# Fitting a minibinder to a Bacillaceae Nudix hydrolase domain

The binder covers a mixed surface on a Nudix hydrolase domain-containing protein from Bacillaceae: strands bearing arginines and lysine, an acidic loop with a tyrosine, and helices offering aromatic and aliphatic side chains. The binder has 63 residues and four helices, with helix 4 running along this surface.

Target sequence: MAFYKLLGLSDTNIDRQIKIREAVRAIIIQDDLILLLQTITGGYKFPGGGVEEGETCTEALIREVAEETGYTSCRVKEKAGEVVERRIDEYDDRFIFQMNSHFYICELNDFALAAQQLDTYEAELGFIPKWVAIDEAIEENKKAIGKIKNHTWLKRENFVLEELKVMLINH

Starting binder: EKNILERLRESGDLEATRAVIRRALERMGYENKDRIVAEARKMPPEELYDHLERVMDEFLSKR

Modelled complex:
């Protein structure tokens, strides 16, 4: 069953313009390890990012996985779920920011590894690809949540990681 | 290995810290980045490092 979660504001009748961002995120599990990106906060993020104008979700996902992890053989399979985040924009309160994150099961056709293609700022944020146990990622994300104030994305990632544990148990 | 937050805090380089904040806001597309940076110049160091952390988290959140 595909998961769904709304984080943040549940009512859309507020007198603010809504800015929507569409993002795609990859779930890549191999031998009981999941491929994630460890950030400078210590927290683990699913590979992915925004869908660019003119891109399909599949094209964006393949591009993001290659850029962020170096794995160039990503094959997109079924959609696992969606998480919607909605909040007043942190630095421009004229707007409500909404992000629709679409999570897909993906496989690597091989383990050929190219160099990451991170811009300078992303490199400073860490974005270190790691194969990690799901429980370890959840615990590191809990630690990161305790350290920083704005941690909505860490809660998003942990919701999905917990869902994956259930899905793997019930397969 | 020390991350950028730890390096900036240890160095005490407040101008470098503000520059990282400005760059992050610019990358996120905020038109009001100059006003936000101007407010950051008024912050004592502890508040500035907290602000940097929040800006970096917002960037990660929107990525």
């Amino acid at each position: 069953m595909a998961f769904y979660k709304l984080l943040g504001l549940s009512d859309t009748n507020i007198d603010r313009q809504i800015k929507i961002r569409e993002a795609v995120r990859a779930i890549i599990i191999q031998d009981d390890l999941i491929l994630l990106l460890q950030t400078i906060t210590g927290g683990y993020k699913f590979p992915g990012g925004g869908v660019e104008e003119g891109e399909t979700c599949t094209e964006a996902l393949i591009r993001e996985v290659a850029e962020e992890t170096g794995y160039t053989s990503c094959r997109v399979k079924e959609k696992a779920g969606e998480v919607v985040e909605r909040r007043i924009d942190e630095y421009d309160d004229r707007f409500i920011f909404q992000m629709n994150s679409h999570f897909y099961i993906c496989e690597l056709n091989d383990f050929a590894l190219a160099a990451q293609q991170l811009d300078t700022y992303e490199a400073e944020l860490g974005f270190i690809p790691k194969w990690v146990a799901i429980d370890e990622a959840i615990e590191e994300n809990k630690k990161a949540i305790g350290k920083i104030k704005n941690h909505t994305w860490l809660k998003r990632e942990n919701f999905v990681l917990e869902e994956l544990k259930v899905m793997l148990i019930n397969h | 290995e020390k991350n950028i937050l730890e390096r900036l805090r240890e160095s005490g380089d407040l101008e470098a810290t503000r520059a990282v904040i400005r760059r992050a806001l610019e990358r996120m597309g905020y038109e009001n980045k100059d006003r936000i940076v101007a407010e950051a110049r008024k912050m004592p160091p502890e508040e500035l490092y907290d602000h940097l952390e929040r800006v970096m988290d917002e960037f990660l959140s929107k990525r």

All structures here come from models, and all binding effects are computed from them, not measured. Each mutant is built on and compared with the working design, the best binder so far. Mutations always refer to the binder.

## The target's tyrosine loop and the rim

Binder V55, in helix 4, rests against target Y91 and hydrogen-bonds to it through its backbone. What does V55W do?

Result: The mutant ranks far worse, and the model cannot place it reliably. With no contacts to read, the likely explanation is that tryptophan is too bulky for the space beside target Y91. Valine stays.

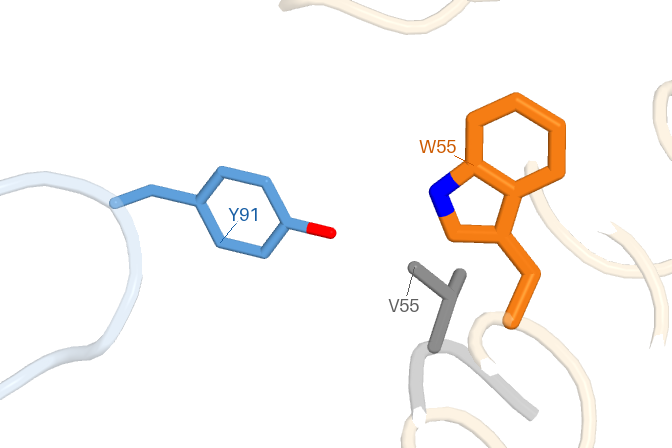
V55W is shown near target Y91, with the old side chain gray, the new one orange and target residues blue, as in all the close-ups. Dashes in these pictures mark polar contacts in a single prediction; the discussion ignores those that don't recur across predictions.

Binder R27, in helix 2, forms a salt bridge with target D119. How does R27A compare?

Result: The ranking is essentially unchanged, and the mutation is not kept. Alanine makes no lasting contact, while binder V20 picks up target Y121 and binder F59 picks up target E122. The bridge may be worth little because water competes for both charges.

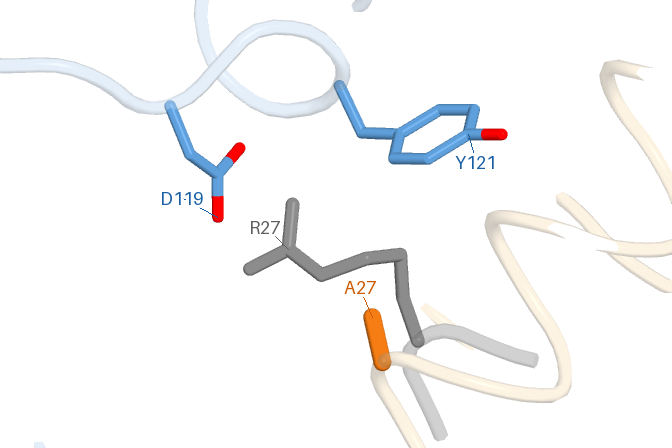
R27A is shown with target D119 and Y121.

Binder I4, in helix 1, lies against target E124. What follows from I4V?

Result: Predicted binding holds level, and isoleucine stays. Valine still reaches target E124, so the extra carbon appears to add little.

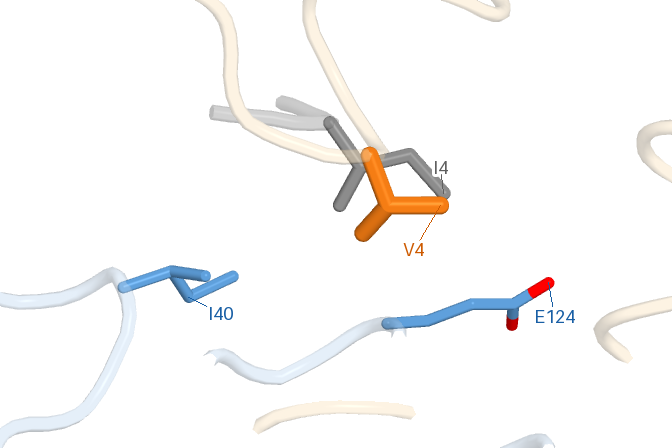
I4V is shown with target I40 and E124.

Near the end of helix 4, binder K62 pairs with target D89, touches target F97 and hydrogen-bonds through its backbone to target R21. What happens when K62E reverses the charge?

Result: The mutant performs about equally in silico and is not adopted. Glutamate pairs with target R21 and touches target M99, while binder Y30 loses its contacts with target D89 and D92. With both charges nearby, the site can probably offer either sign a partner.

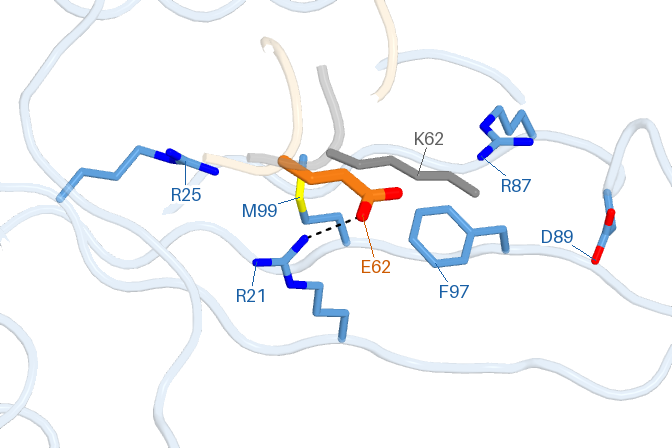
K62E is shown with target R21, D89, F97 and M99.

## Around the binder's C-terminal end

Binder L60, in helix 4, sits among target T39, L125, F127 and W153, its backbone bonded to target K45. What is the effect of L60I?

Result: The modelled interaction gets stronger, and L60I enters the working design. Isoleucine contacts target T39, K45, L125 and W153. The backbone bond to target K45 passes to binder R63, and binder S61 loses its hydrogen bond to target R87. Branching nearer the backbone may suit this largely hydrophobic pocket.

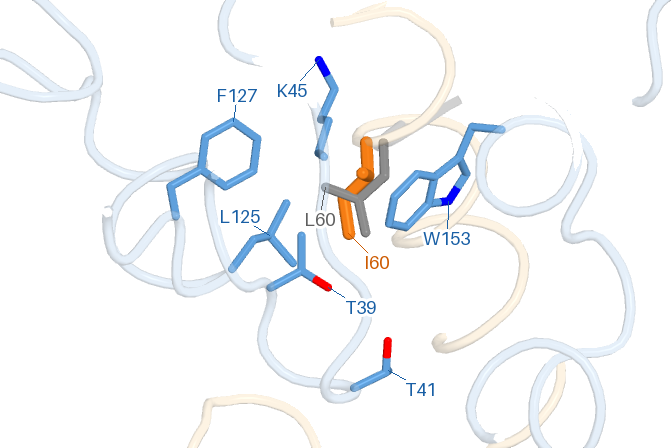
L60I is shown with target T39, K45, L125, F127 and W153.

Binder V55 and E58 both touch target Y91, and E58 pairs with target R87. The terminal binder residue, R63, forms salt bridges with target E64, E68 and E122, touches target F127, and makes backbone bonds to target R25 and K45. How does V55E/E58M/R63P fare?

Result: It underperforms badly in silico, with no dependable binding arrangement, and is dropped. Placing a negative charge by the acidic loop or removing the arginine's salt bridges could each be costly, but the three mutations cannot be separated.

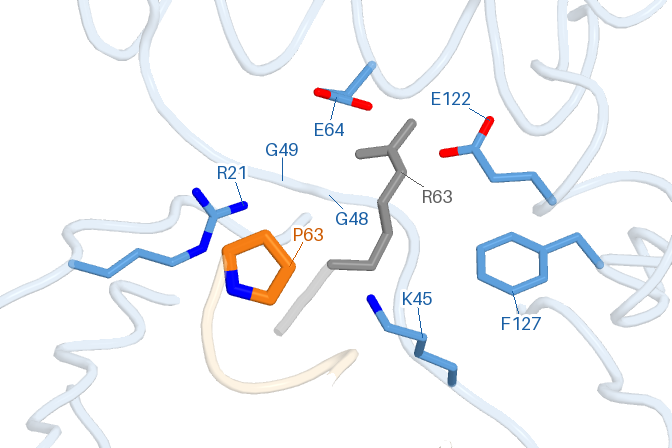
R63P is overlaid on the earlier design's pose, with target R21, K45, E64, E122 and F127.

Binder S61, in helix 4, now leans on target W153. What does S61G bring?

Result: The mutant is predicted to bind more tightly, so S61G is carried forward. The glycine backbone hydrogen-bonds to target R156, and binder D57 gains contact with target H151. Removing the side chain may let the helix end settle closer to the target.

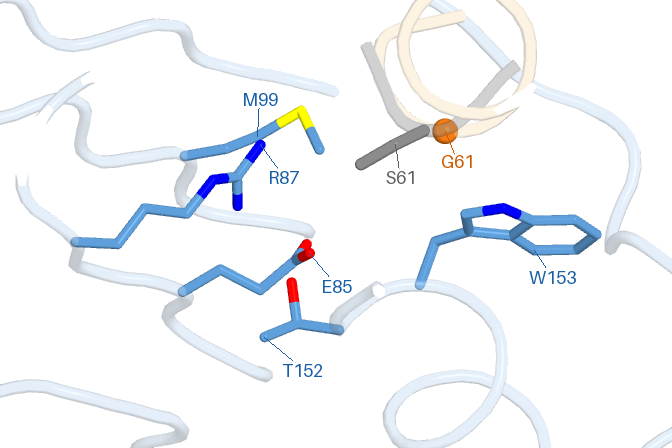
S61G is shown with target R87, M99, T152 and W153.

In the working design, binder I60 touches target T39, L125, F127 and W153. What about I60G?

Result: The modelled interaction gets much weaker, and isoleucine stays. The binder shifts, the glycine backbone bonds to target R21, and binder V55 leaves target Y91. Emptying the pocket probably removes an anchor that holds the helix in position.

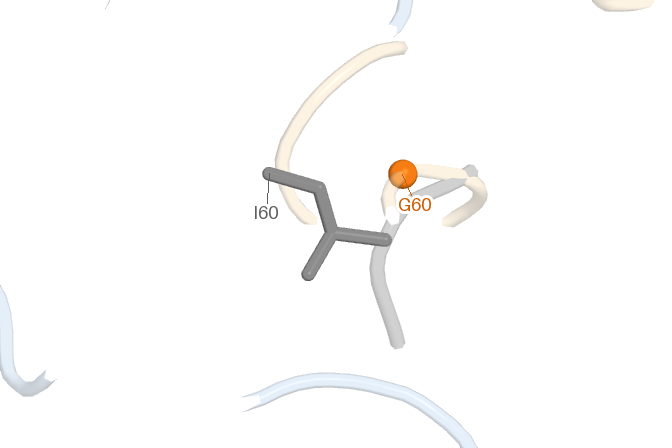
I60G is shown with the old binder overlaid on the new pose and no target residue near enough to draw.

## Between target R87 and W153

Binder E58, midway through the contact stretch of helix 4, pairs with target R87 and touches target Y91. How does E58Y perform?

Result: Binding is predicted to weaken, and the mutation is rejected. Tyrosine lies against target R87, E90 and Y91 and hydrogen-bonds to target D89, while contacts around target Y121 and E124 rearrange. The ring may crowd the loop despite the contacts it makes.

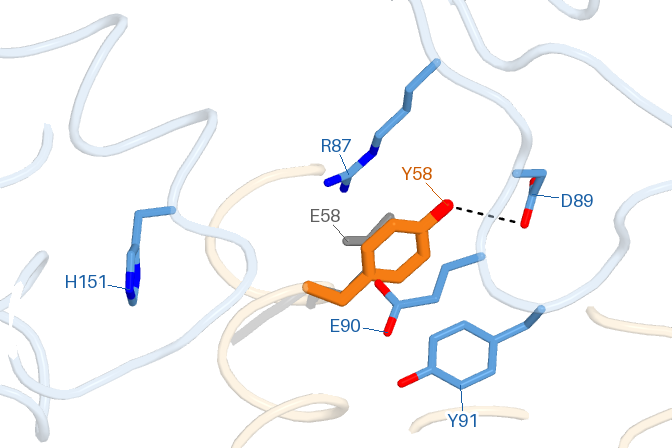
E58Y is shown with target R87, D89, E90 and Y91.

Starting again from binder E58 and its contacts with target R87 and Y91, what does E58A do?

Result: This mutant ranks about level, so glutamate remains. Alanine only grazes target Y91 and H151. The salt bridge thus seems dispensable, which points to bulk as tyrosine's problem.

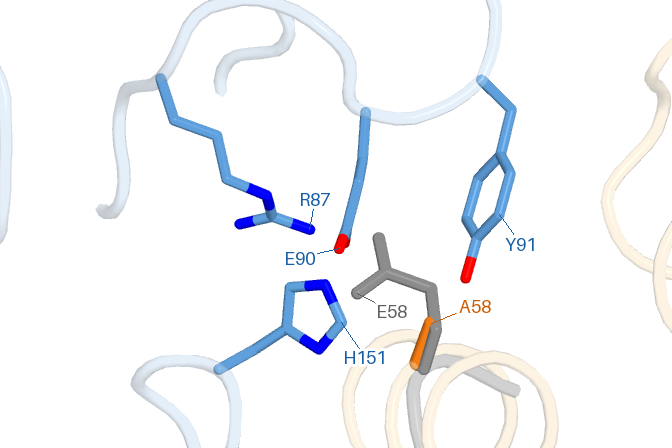
E58A is shown with target R87, E90, Y91 and H151.

Next door, binder D57 touches target H151 and hydrogen-bonds to target W153. What comes of D57N?

Result: The modelled interaction is about as strong as before, and aspartate stays. Asparagine lies against target I148 and N150 and bonds to the backbone of target K149. One polar contact apparently substitutes for another, with no need for the charge.

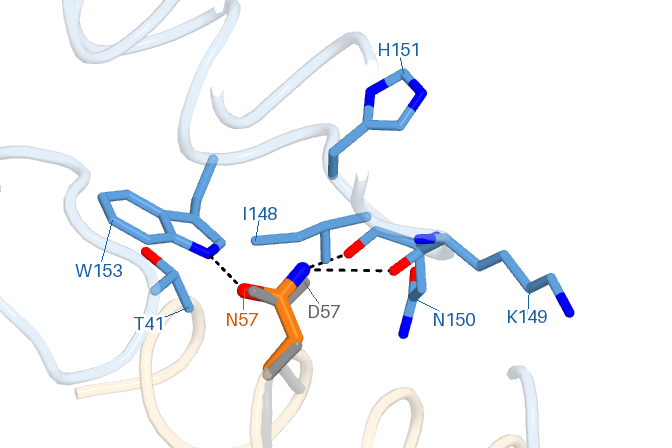
D57N is shown with target I148, K149, N150, H151 and W153.

## Along helix 4 and the target's Y121 helix

Binder I4 touches target E124, binder E53 in helix 4 just brushes target I148, and binder K62 contacts target F97 and, through its backbone, R21. How does I4L/E53F/K62R compare?

Result: It outperforms the working design in silico, and all three mutations are kept. Leucine retains target E124, and phenylalanine lies against target T41 and I148. Arginine keeps the lysine's contacts and also rests on target R21, though near the like charge of target R87. Binder D57 and G61 gain hydrogen bonds to target T152 and R25, respectively. Added nonpolar contact at position 53 is a plausible contributor, but no mutation is tested alone.

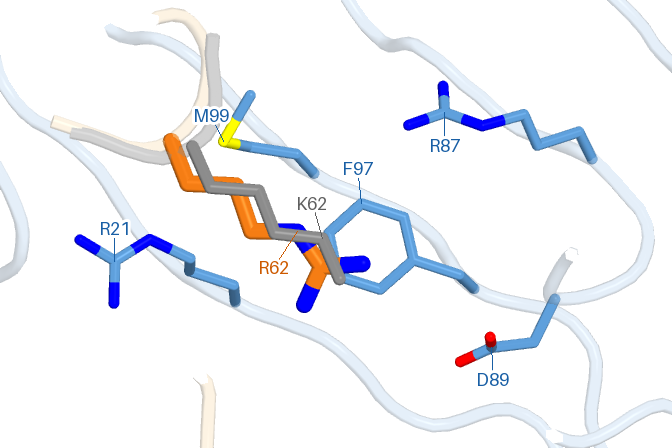
K62R is shown with target R21, R87, D89 and F97.

Binder L5, in helix 1, touches target I40; binder E39, in helix 3, has no regular partner; and binder F59, in helix 4, covers target Y121 and L125. What does L5I/E39N/F59R do?

Result: Predicted binding barely moves, and the set is left aside. Isoleucine keeps target I40, and asparagine remains unengaged. Arginine still covers target Y121 and L125, bonds to the Y121 backbone and pairs with target E124, which loses binder R7. Its long chain may stand in for the ring, with the new polar contacts largely an exchange.

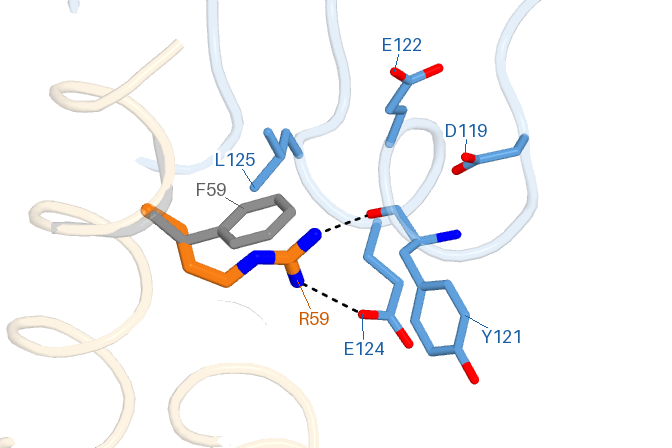
F59R is shown with target Y121, E124 and L125.

In helix 4, binder M56 and F59 both lie on target Y121 and L125, while binder E47 has no persistent contact. What is the effect of E47Q/M56L/F59M?

Result: The ranking shows no real change, and the working design stands. Glutamine stays out of contact, leucine touches target L125, and the new methionine covers target Y121 and L125. This patch seems to accept several shapes of nonpolar chain.

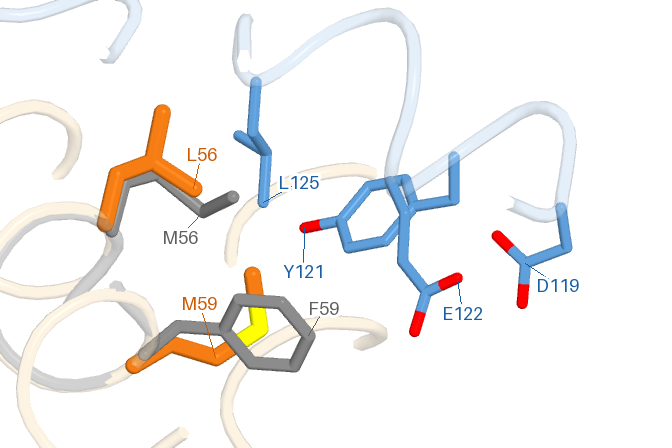
F59M and M56L are shown with target Y121, E122 and L125.

Binder I60 still sits among target T39, L125, F127 and W153. How does I60Y fare?

Result: The mutant is predicted to bind more weakly and is discarded. Tyrosine keeps those neighbors and adds target I40, so lost contacts do not explain the drop. Taken with leucine, isoleucine and glycine, this suggests a pocket suited to a medium-sized aliphatic group.

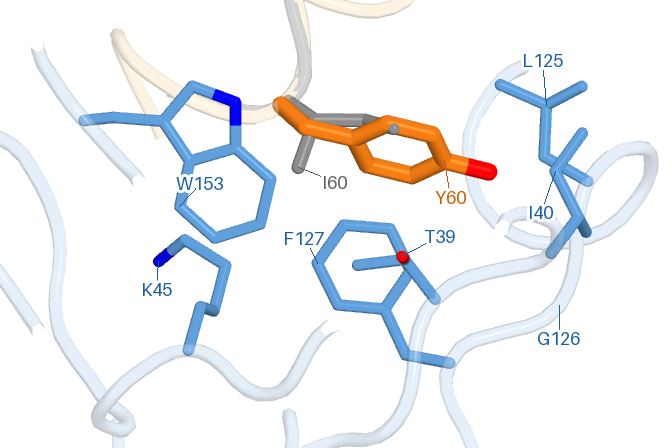
I60Y is shown with target T39, I40, L125, F127 and W153.

Binder R27 both rests on and pairs with target D119. What does R27A do in the present working design?

Result: Once more the ranking is about the same, and arginine stays. Alanine has no stable partner, and binder E58 gains a hydrogen bond to target H151. The bridge appears optional in both backgrounds.

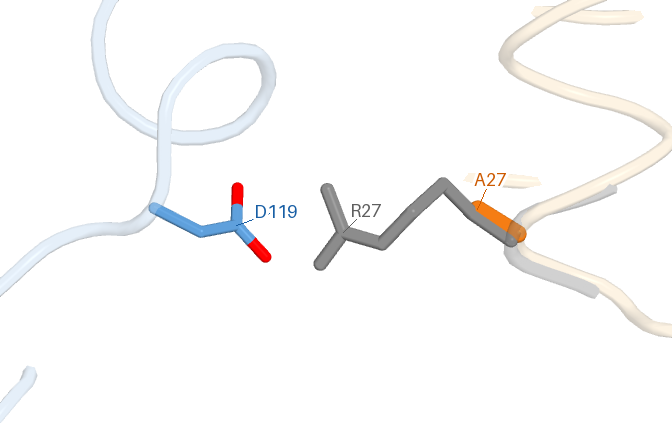
R27A is shown with target D119.

## The whole interface

The best design carries I4L/E53F/L60I/S61G/K62R. It ranks far better than the starting binder, and its interface is modelled with confidence.

Final binder: EKNLLERLRESGDLEATRAVIRRALERMGYENKDRIVAEARKMPPEELYDHLFRVMDEFIGRR

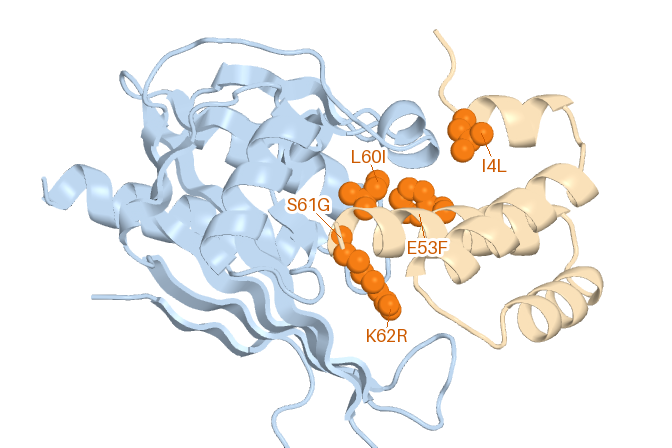
The final complex is shown with the target pale blue, the binder pale orange and the side chains that differ from the start as orange spheres.

The predictions favor a binder anchored by helix 4. Position 60 should fill the pocket of target T39, L125, F127 and W153 with a medium aliphatic side chain, isoleucine being the best tried. Position 55 suits a compact valine against target Y91, and position 61 favors glycine, its backbone bonded to target R25 and R156. Phenylalanine at 53 and arginine at 62 are supported only as a set with leucine at 4. Arginine at 63 is prudent to keep among the target's acidic residues, though it is never changed alone.

Positions 56 and 59 cover target Y121 and L125 and appear tolerant of different side chains with substantial nonpolar length. The charges at binder positions 27, 57, 58 and 62 seem individually negotiable. The predictions argue against tryptophan at 55, tyrosine at 58, either glycine or tyrosine at 60, and the combination V55E/E58M/R63P.